# Editing a minibinder against a plasmid stabilization protein

The target was a plasmid stabilization protein from Pseudomonadota.

Target sequence: MASYQVLNTASYRIDEIYLYSWDQWGEAQAKRYIQGLFDCIEKIAKREVLWKVIPAEYEVSGYYTHYEKHFVYWRELSDGSVGIATILHQSMSIGDRLLEDL

Starting binder and first baseline: ESEEREFEAFFEEFAREVEEKGADDVEEDFLKRFKKFISKMSLDVGEPYIFLLSAFVSIYRKSSDEDFKRKLKKLYDKGRQLILEIFAEERR

Co-folded model of the target and the binder:
Amino acid sequence: MASYQVLNTASYRIDEIYLYSWDQWGEAQAKRYIQGLFDCIEKIAKREVLWKVIPAEYEVSGYYTHYEKHFVYWRELSDGSVGIATILHQSMSIGDRLLEDL
Amino acid sequence: ESEEREFEAFFEEFAREVEEKGADDVEEDFLKRFKKFISKMSLDVGEPYIFLLSAFVSIYRKSSDEDFKRKLKKLYDKGRQLILEIFAEERR
Repeated sequence: MASYQVLNTASYRIDEIYLYSWDQWGEAQAKRYIQGLFDCIEKIAKREVLWKVIPAEYEVSGYYTHYEKHFVYWRELSDGSVGIATILHQSMSIGDRLLEDL
Repeated sequence: ESEEREFEAFFEEFAREVEEKGADDVEEDFLKRFKKFISKMSLDVGEPYIFLLSAFVSIYRKSSDEDFKRKLKKLYDKGRQLILEIFAEERR
């Protein structure tokens, strides 16, 4: 059974994504997008997706995985579980946001 | 789908109680009953999270009462935390 935690910042990003998706495409699409996002998170915890290391130039440690229009940023926690640190739209400038969210 | 509508009715009941009493006075009963509801659903966090979020948003966006909205958000935040804690604890 895969072990993960959705950290506070990431949970607020999920809420923001839901609201934006609802406004743009309606409730049904928003629910599908968020369900797919949680499916992706579960695969991250199982190491069943591709991931990349956050470039050292951003001075944070961790990994990221692509889900649709977003990057899911995550790291291994001290107990060995996966921590979902934040979720950012793929078009965002990463540097300042990663330091604020991680 | 029928579970989602059942939850919406359940959450609306507590939203009315929050308006009357405040989030602190309803929190324990809400979390106890929500935990029971979650236990009947899914092995992952997605489904109960979506149910809670969608029910919260539908009520929150319709209200112009800022005091009620603040109280309701407090209850929502506690429900969200419960979901995340339950699934994290089951993995440890």

All structures and changes in binding described here were predicted by computer, and none was measured experimentally.

Mutant 1. V45A+Y49H was predicted to be tolerated, and the baseline stayed as it was. In the binder's third helix, Ala45 still rested on target Tyr4 but no longer reached Phe38. His49 preserved the tyrosine's packing on target Ile14 and Phe38 and its hydrogen bond to Asp15, while a bond to the Ser11 backbone gave way to packing. A polar aromatic ring apparently covered much of the tyrosine's role.

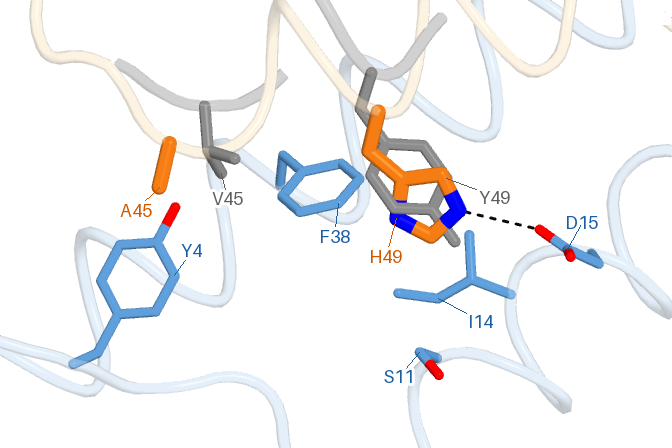
V45A+Y49H beside target Tyr4, Ser11, Ile14, Asp15 and Phe38, with old side chains in gray, new ones in orange and target residues in blue. These views use one predicted model apiece and draw its polar contacts as dashes; the text counts only contacts that most of the models share.

Mutant 2. V45T+L84F came out as damaging in the prediction and was dropped. Thr45 made a backbone hydrogen bond to target Tyr4 in place of valine's packing on Tyr4 and Phe38. In the fourth helix, Phe84 kept leucine's contact with target Val6 and also reached Ser11. Either lost hydrophobic packing at 45 or extra bulk at 84 could have been responsible.

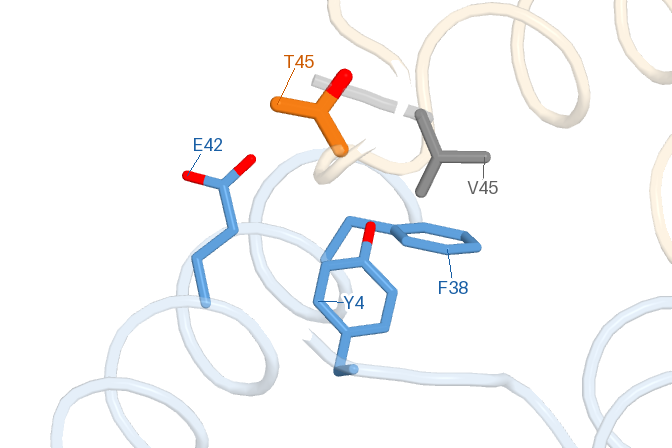
V45T with target Tyr4, Phe38 and Glu42.

Mutant 3. Y76W+A88Y, both in the fourth helix, was predicted to be damaging and was not kept. Trp76 still lay against target Asp15 but lacked the hydrogen bond that tyrosine had made to it, and binder Leu53 lost its own contact with Asp15. Tyr88 stayed on target Gln5 and added a hydrogen bond to Asp79. Poorer engagement of Asp15 was a plausible cause, though the edits were not separated.

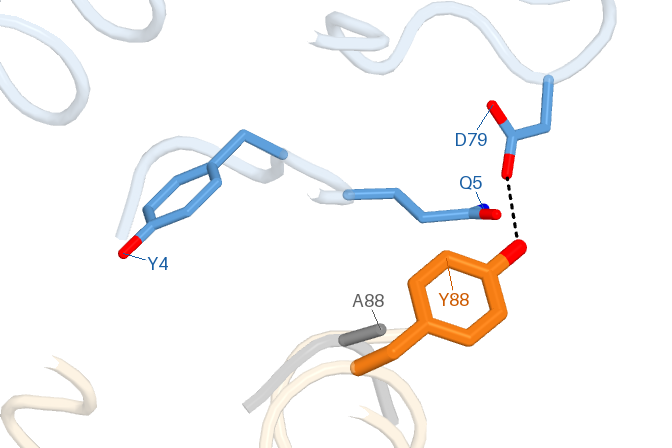
A88Y with target Tyr4, Gln5 and Asp79.

Mutant 4. R91M was tolerated, with predicted binding about level and the baseline unchanged. At the end of the fourth helix, arginine had leaned on target Met1 and Ser3, and methionine settled on Ala2 and Ser3 instead. The target's N-terminus seemed to have no need for a positive charge here.

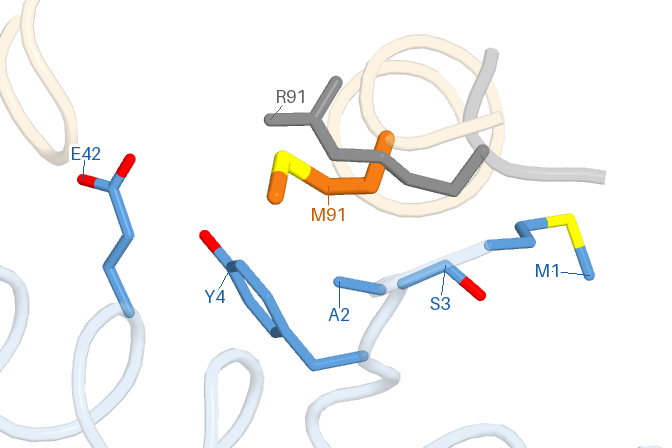
R91M with target Met1, Ala2, Ser3, Tyr4 and Glu42.

Mutant 5. Y49N+L53F was predicted to be severely damaging and was discarded. In the third helix, Tyr49 had packed on target Ile14 and Phe38 and bonded to Ser11 and Asp15, while Leu53 had lain against Asp15 and Tyr18. The mutant could not be placed reliably on the target, so its contacts were unknown. Asparagine may have left a hollow, or phenylalanine may have crowded the target helix.

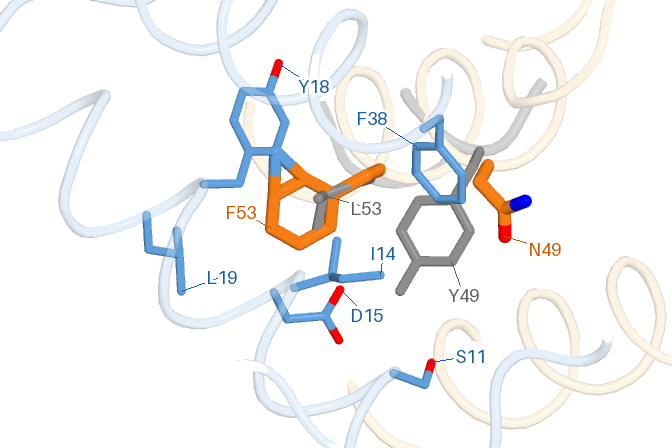
Y49N+L53F with target Ser11, Ile14, Asp15, Tyr18, Leu19 and Phe38.

Mutant 6. For E4R+R92K the prediction was a tolerated change, which left the baseline in place. In the first helix, Glu4's salt bridge to target Lys31 became a close approach of like charges. The binder's terminal residue only grazed the target, as either arginine or lysine. The salt bridge therefore appeared to contribute little, as is common for charge pairs exposed to water.

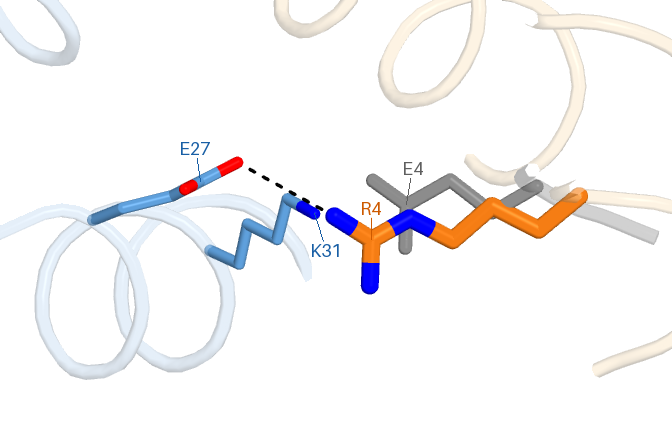
E4R with target Glu27 and Lys31.

Mutant 7. I50N was strongly damaging to predicted binding and was rejected. From the third helix, Ile50 had packed against target Ile34 and Gln35. Asparagine only brushed them, and binder Leu53 lost contact with target Asp15. This single edit suggested that the site needed hydrophobic bulk, since an amide is costly to pull out of water without hydrogen-bond partners.

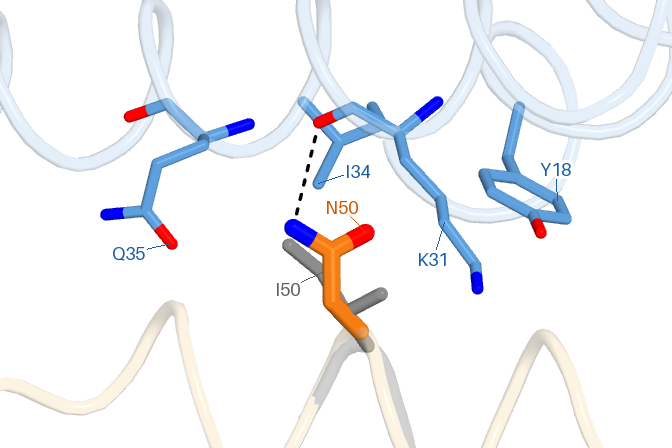
I50N with target Tyr18, Lys31, Ile34 and Gln35.

Mutant 8. S54V+R61F was predicted to be advantageous and became the baseline. In the third helix, Ser54 had scarcely met the target, whereas valine packed against its Tyr18. Phe61 gave up arginine's salt bridge to target Asp23 and lay on Leu19 and Trp22. Binder Asp44 and Ile50 also picked up contacts with target Tyr4 and Phe38, respectively. The pair probably helped by covering more nonpolar surface, though neither edit could be credited alone.

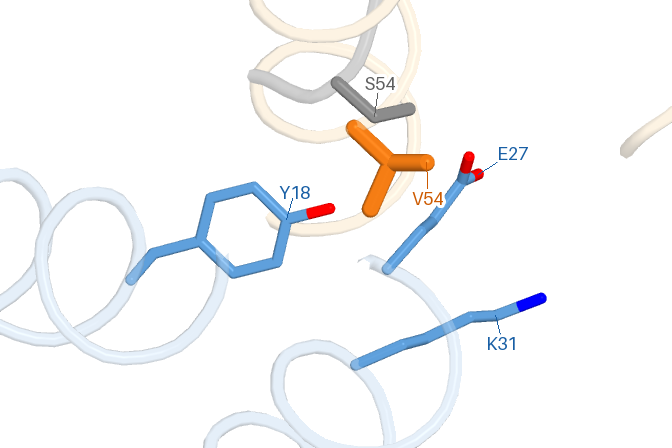
S54V with target Tyr18, Glu27 and Lys31.

Mutant 9. V57G+S58R gave an advantageous prediction, and both edits joined the baseline. Glycine surrendered valine's packing on target Tyr18, Leu19 and Trp22. Next to it in the third helix, Arg58 stretched along target Trp22 and formed a salt bridge with Glu27, which serine had hardly reached, although it also came near the positive Lys31. The new contacts may have outweighed the lost ones, or glycine may have made room for its larger neighbors.

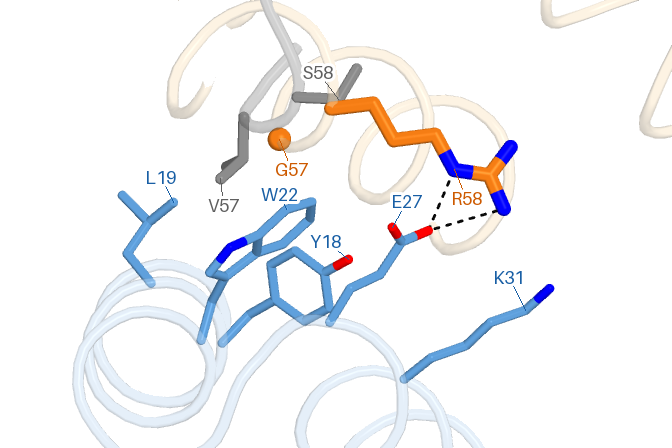
V57G+S58R with target Tyr18, Leu19, Trp22, Glu27 and Lys31.

Mutant 10. E4K+Y49F was computed to be damaging and was set aside. Lys4 replaced the salt bridge to target Lys31 with a like-charge pairing. Phe49 retained the ring's packing on target Ser11, Ile14 and Phe38 but could not hydrogen-bond to Asp15 or the Ser11 backbone. Because a charge reversal at position 4 had been tolerated earlier, the missing hydroxyl was the likelier cause, though it was not tested alone.

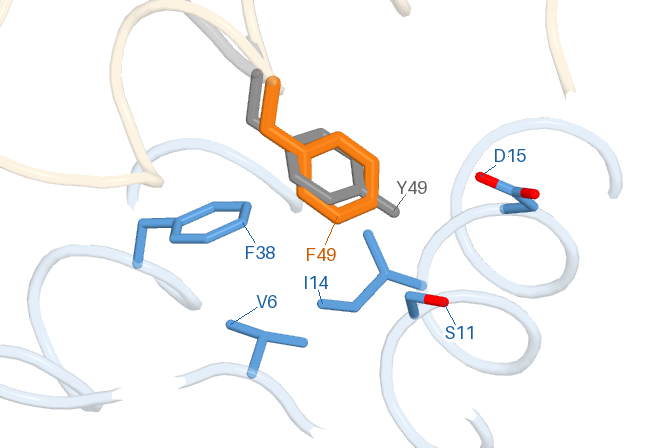
Y49F with target Val6, Ser11, Ile14, Asp15 and Phe38.

Mutant 11. Y76K was predicted to be damaging, so the tyrosine stayed. Tyr76 had both packed against and hydrogen-bonded to target Asp15, and lysine offered a salt bridge instead. An opposite charge on a flexible chain seemed a poor substitute for a rigid ring that supplied surface and held its hydroxyl in position.

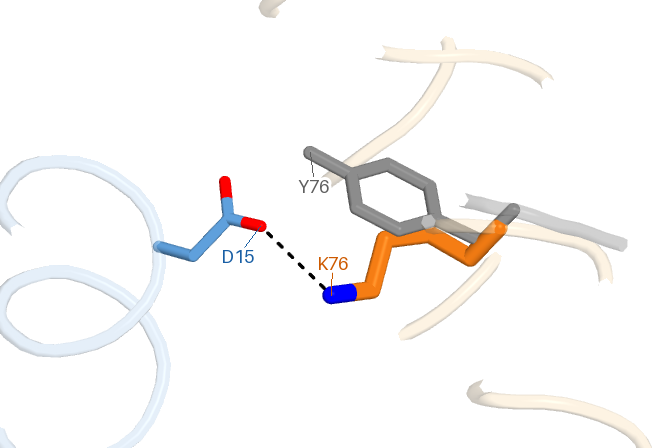
Y76K with target Asp15.

Mutant 12. With Y76N+L84M, the predicted effect was highly damaging, and neither edit was kept. Asn76 still hydrogen-bonded to target Asp15 but lacked the ring's packing, and Met84 met target Asn8 instead of Val6. Binder Tyr49 also left target Ser11 and Ile14 and touched Val6. The disturbance thus seemed to spread from the fourth helix to the third.

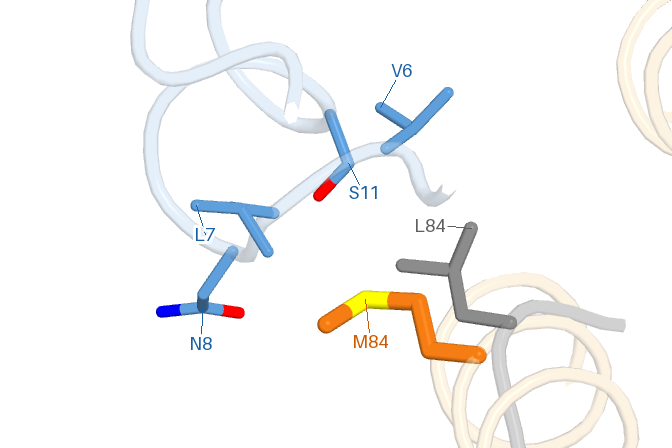
L84M with target Val6, Leu7, Asn8 and Ser11.

Mutant 13. R91Q was predicted to be tolerated and did not displace the baseline. Arginine had rested on target Ser3, while glutamine found no lasting partner. Together with R91M, this suggested that the tip of the fourth helix carried little of the interface.

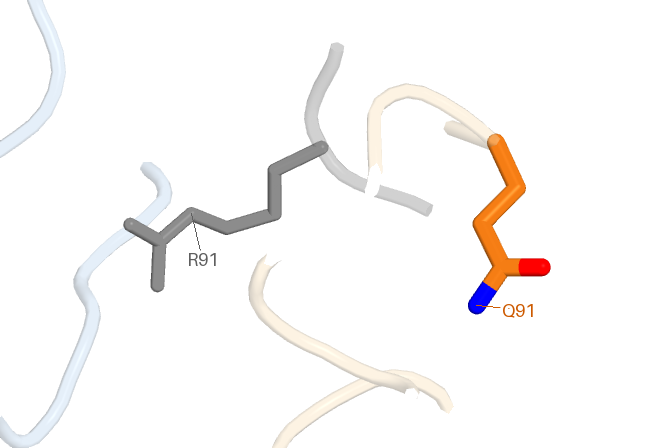
R91Q, with the old binder laid onto the new pose and no target residue near enough to draw.

Mutant 14. Q81H+L84T, in the fourth helix, was modelled as damaging and was dropped. Gln81 had only skimmed target Asn8, and histidine made no stable contact. The shorter, more polar Thr84 barely reached target Val6, against which leucine had packed. That loss offered the simpler explanation, but an effect of His81 could not be excluded.

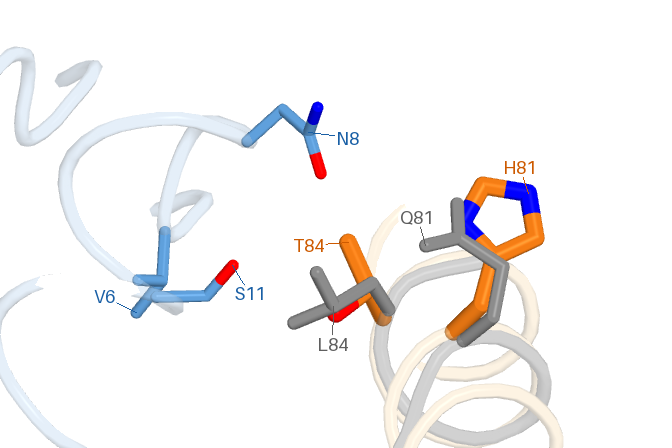
Q81H+L84T with target Val6, Asn8 and Ser11.

Mutant 15. R80Y was predicted to be severely damaging and was not carried forward. From the fourth helix, Arg80 had lain on target Tyr12 and formed a salt bridge with Asp15. Tyrosine did neither, instead packing against and bonding to target Ser11. Binder Phe61 and Leu84 also lost their respective contacts with target Asp23 and Val6. Arginine's combination of reach and charge appeared hard to replace.

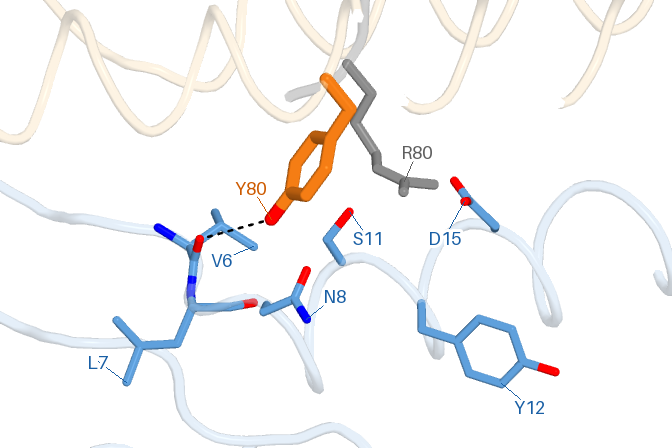
R80Y with target Val6, Asn8, Ser11, Tyr12 and Asp15.

Mutant 16. G57S+L84N was very damaging in the prediction, and the baseline stood. Ser57 pressed on target Tyr18 and Trp22, which glycine had only grazed. Asn84 exchanged packing on target Val6 for a hydrogen bond to Ser11, and binder Tyr49 lost its bond to target Asp15. Crowding at 57, polarity at 84, or both could have unsettled the interface.

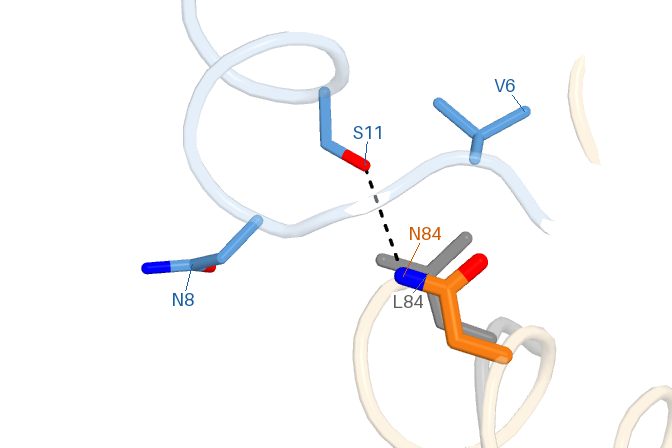
L84N with target Val6, Asn8 and Ser11.

Mutant 17. G46D was predicted to be tolerated and was not adopted. Near the start of the third helix, glycine's backbone hydrogen bond to target Tyr4 was replaced by aspartate packing on Phe38. Binder Leu84 also came away from target Val6 without evident cost, a caution against blaming that contact alone for the earlier results at 84.

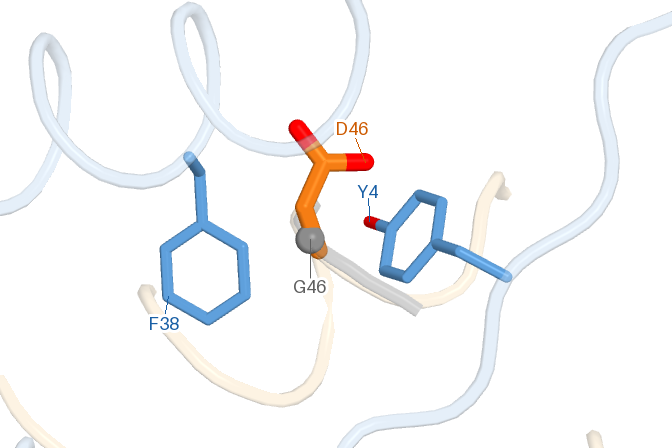
G46D with target Tyr4 and Phe38.

Mutant 18. G57I was heavily damaging to predicted binding and was rejected. Isoleucine packed on target Tyr18 and Trp22 where glycine had hardly touched them, but binder Phe61 lost contact with target Asp23. Although valine had occupied this position originally, a bulky side chain probably obstructed a close fit once Arg58 and Phe61 were both present. The mutant carrying Ser57 was consistent with that reading.

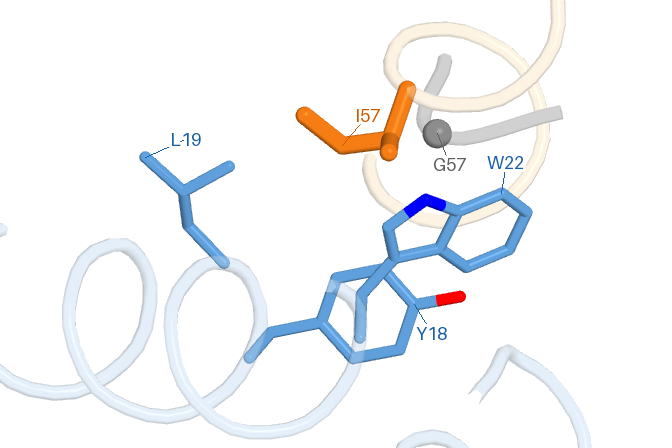
G57I with target Tyr18, Leu19 and Trp22.

Mutant 19. P48A was predicted to be advantageous and became the baseline. Neither proline nor alanine made steady contact with the target from this position early in the third helix, so local contacts did not explain the gain. Farther along, binder Tyr60 newly packed on target Leu19. Alanine favors helices and may have subtly changed how this one lay.

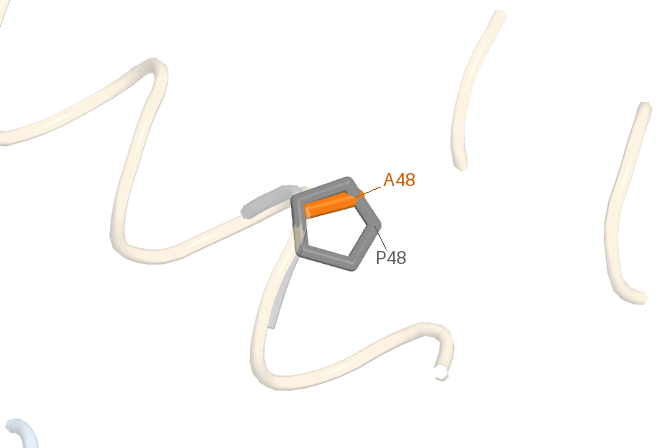
P48A, with no target residue close enough to be drawn.

The best design was mutant 19, carrying P48A+S54V+V57G+S58R+R61F. It was predicted to bind far better than the starting binder, and its interface was modelled with confidence.

Final sequence: ESEEREFEAFFEEFAREVEEKGADDVEEDFLKRFKKFISKMSLDVGEAYIFLLVAFGRIYFKSSDEDFKRKLKKLYDKGRQLILEIFAEERR

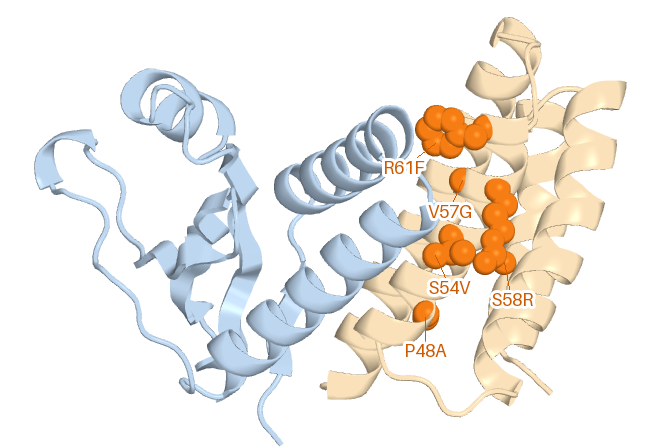
The whole final complex, with the target in pale blue, the binder in pale orange and side chains that differ from the start as orange spheres.

The predictions favored a binder that surrounded target Asp15 with side chains able to both pack and make polar bonds: Tyr49 from the third helix, and Tyr76 and Arg80 from the fourth. Histidine at 49 was tolerated in a mutant that kept the bond to Asp15. Mutants offering only packing, only a hydrogen bond or only a salt bridge at 76 all fared worse.

Around that center, they favored hydrophobic side chains. Binder Ile50, against target Ile34, Gln35 and Phe38, had the clearest support. Leucine remained the preferred residue at 53, on target Tyr18, and at 84, on target Val6, although both were changed only in paired edits. Along the target's Tyr18 to Lys31 stretch, the favored binder combination was Val54, Gly57, Arg58 and Phe61, with the arginine paired to target Glu27 and the phenylalanine covering Leu19 and Trp22. Away from direct contact, alanine was preferred to proline at 48.

Binder positions 4, 46, 91 and 92 accepted substitutions with little predicted effect. The changes to avoid, on these predictions, were a small polar residue at 50, bulk at 57 alongside Arg58 and Phe61, and any loss of the combined packing and polar bonding around target Asp15.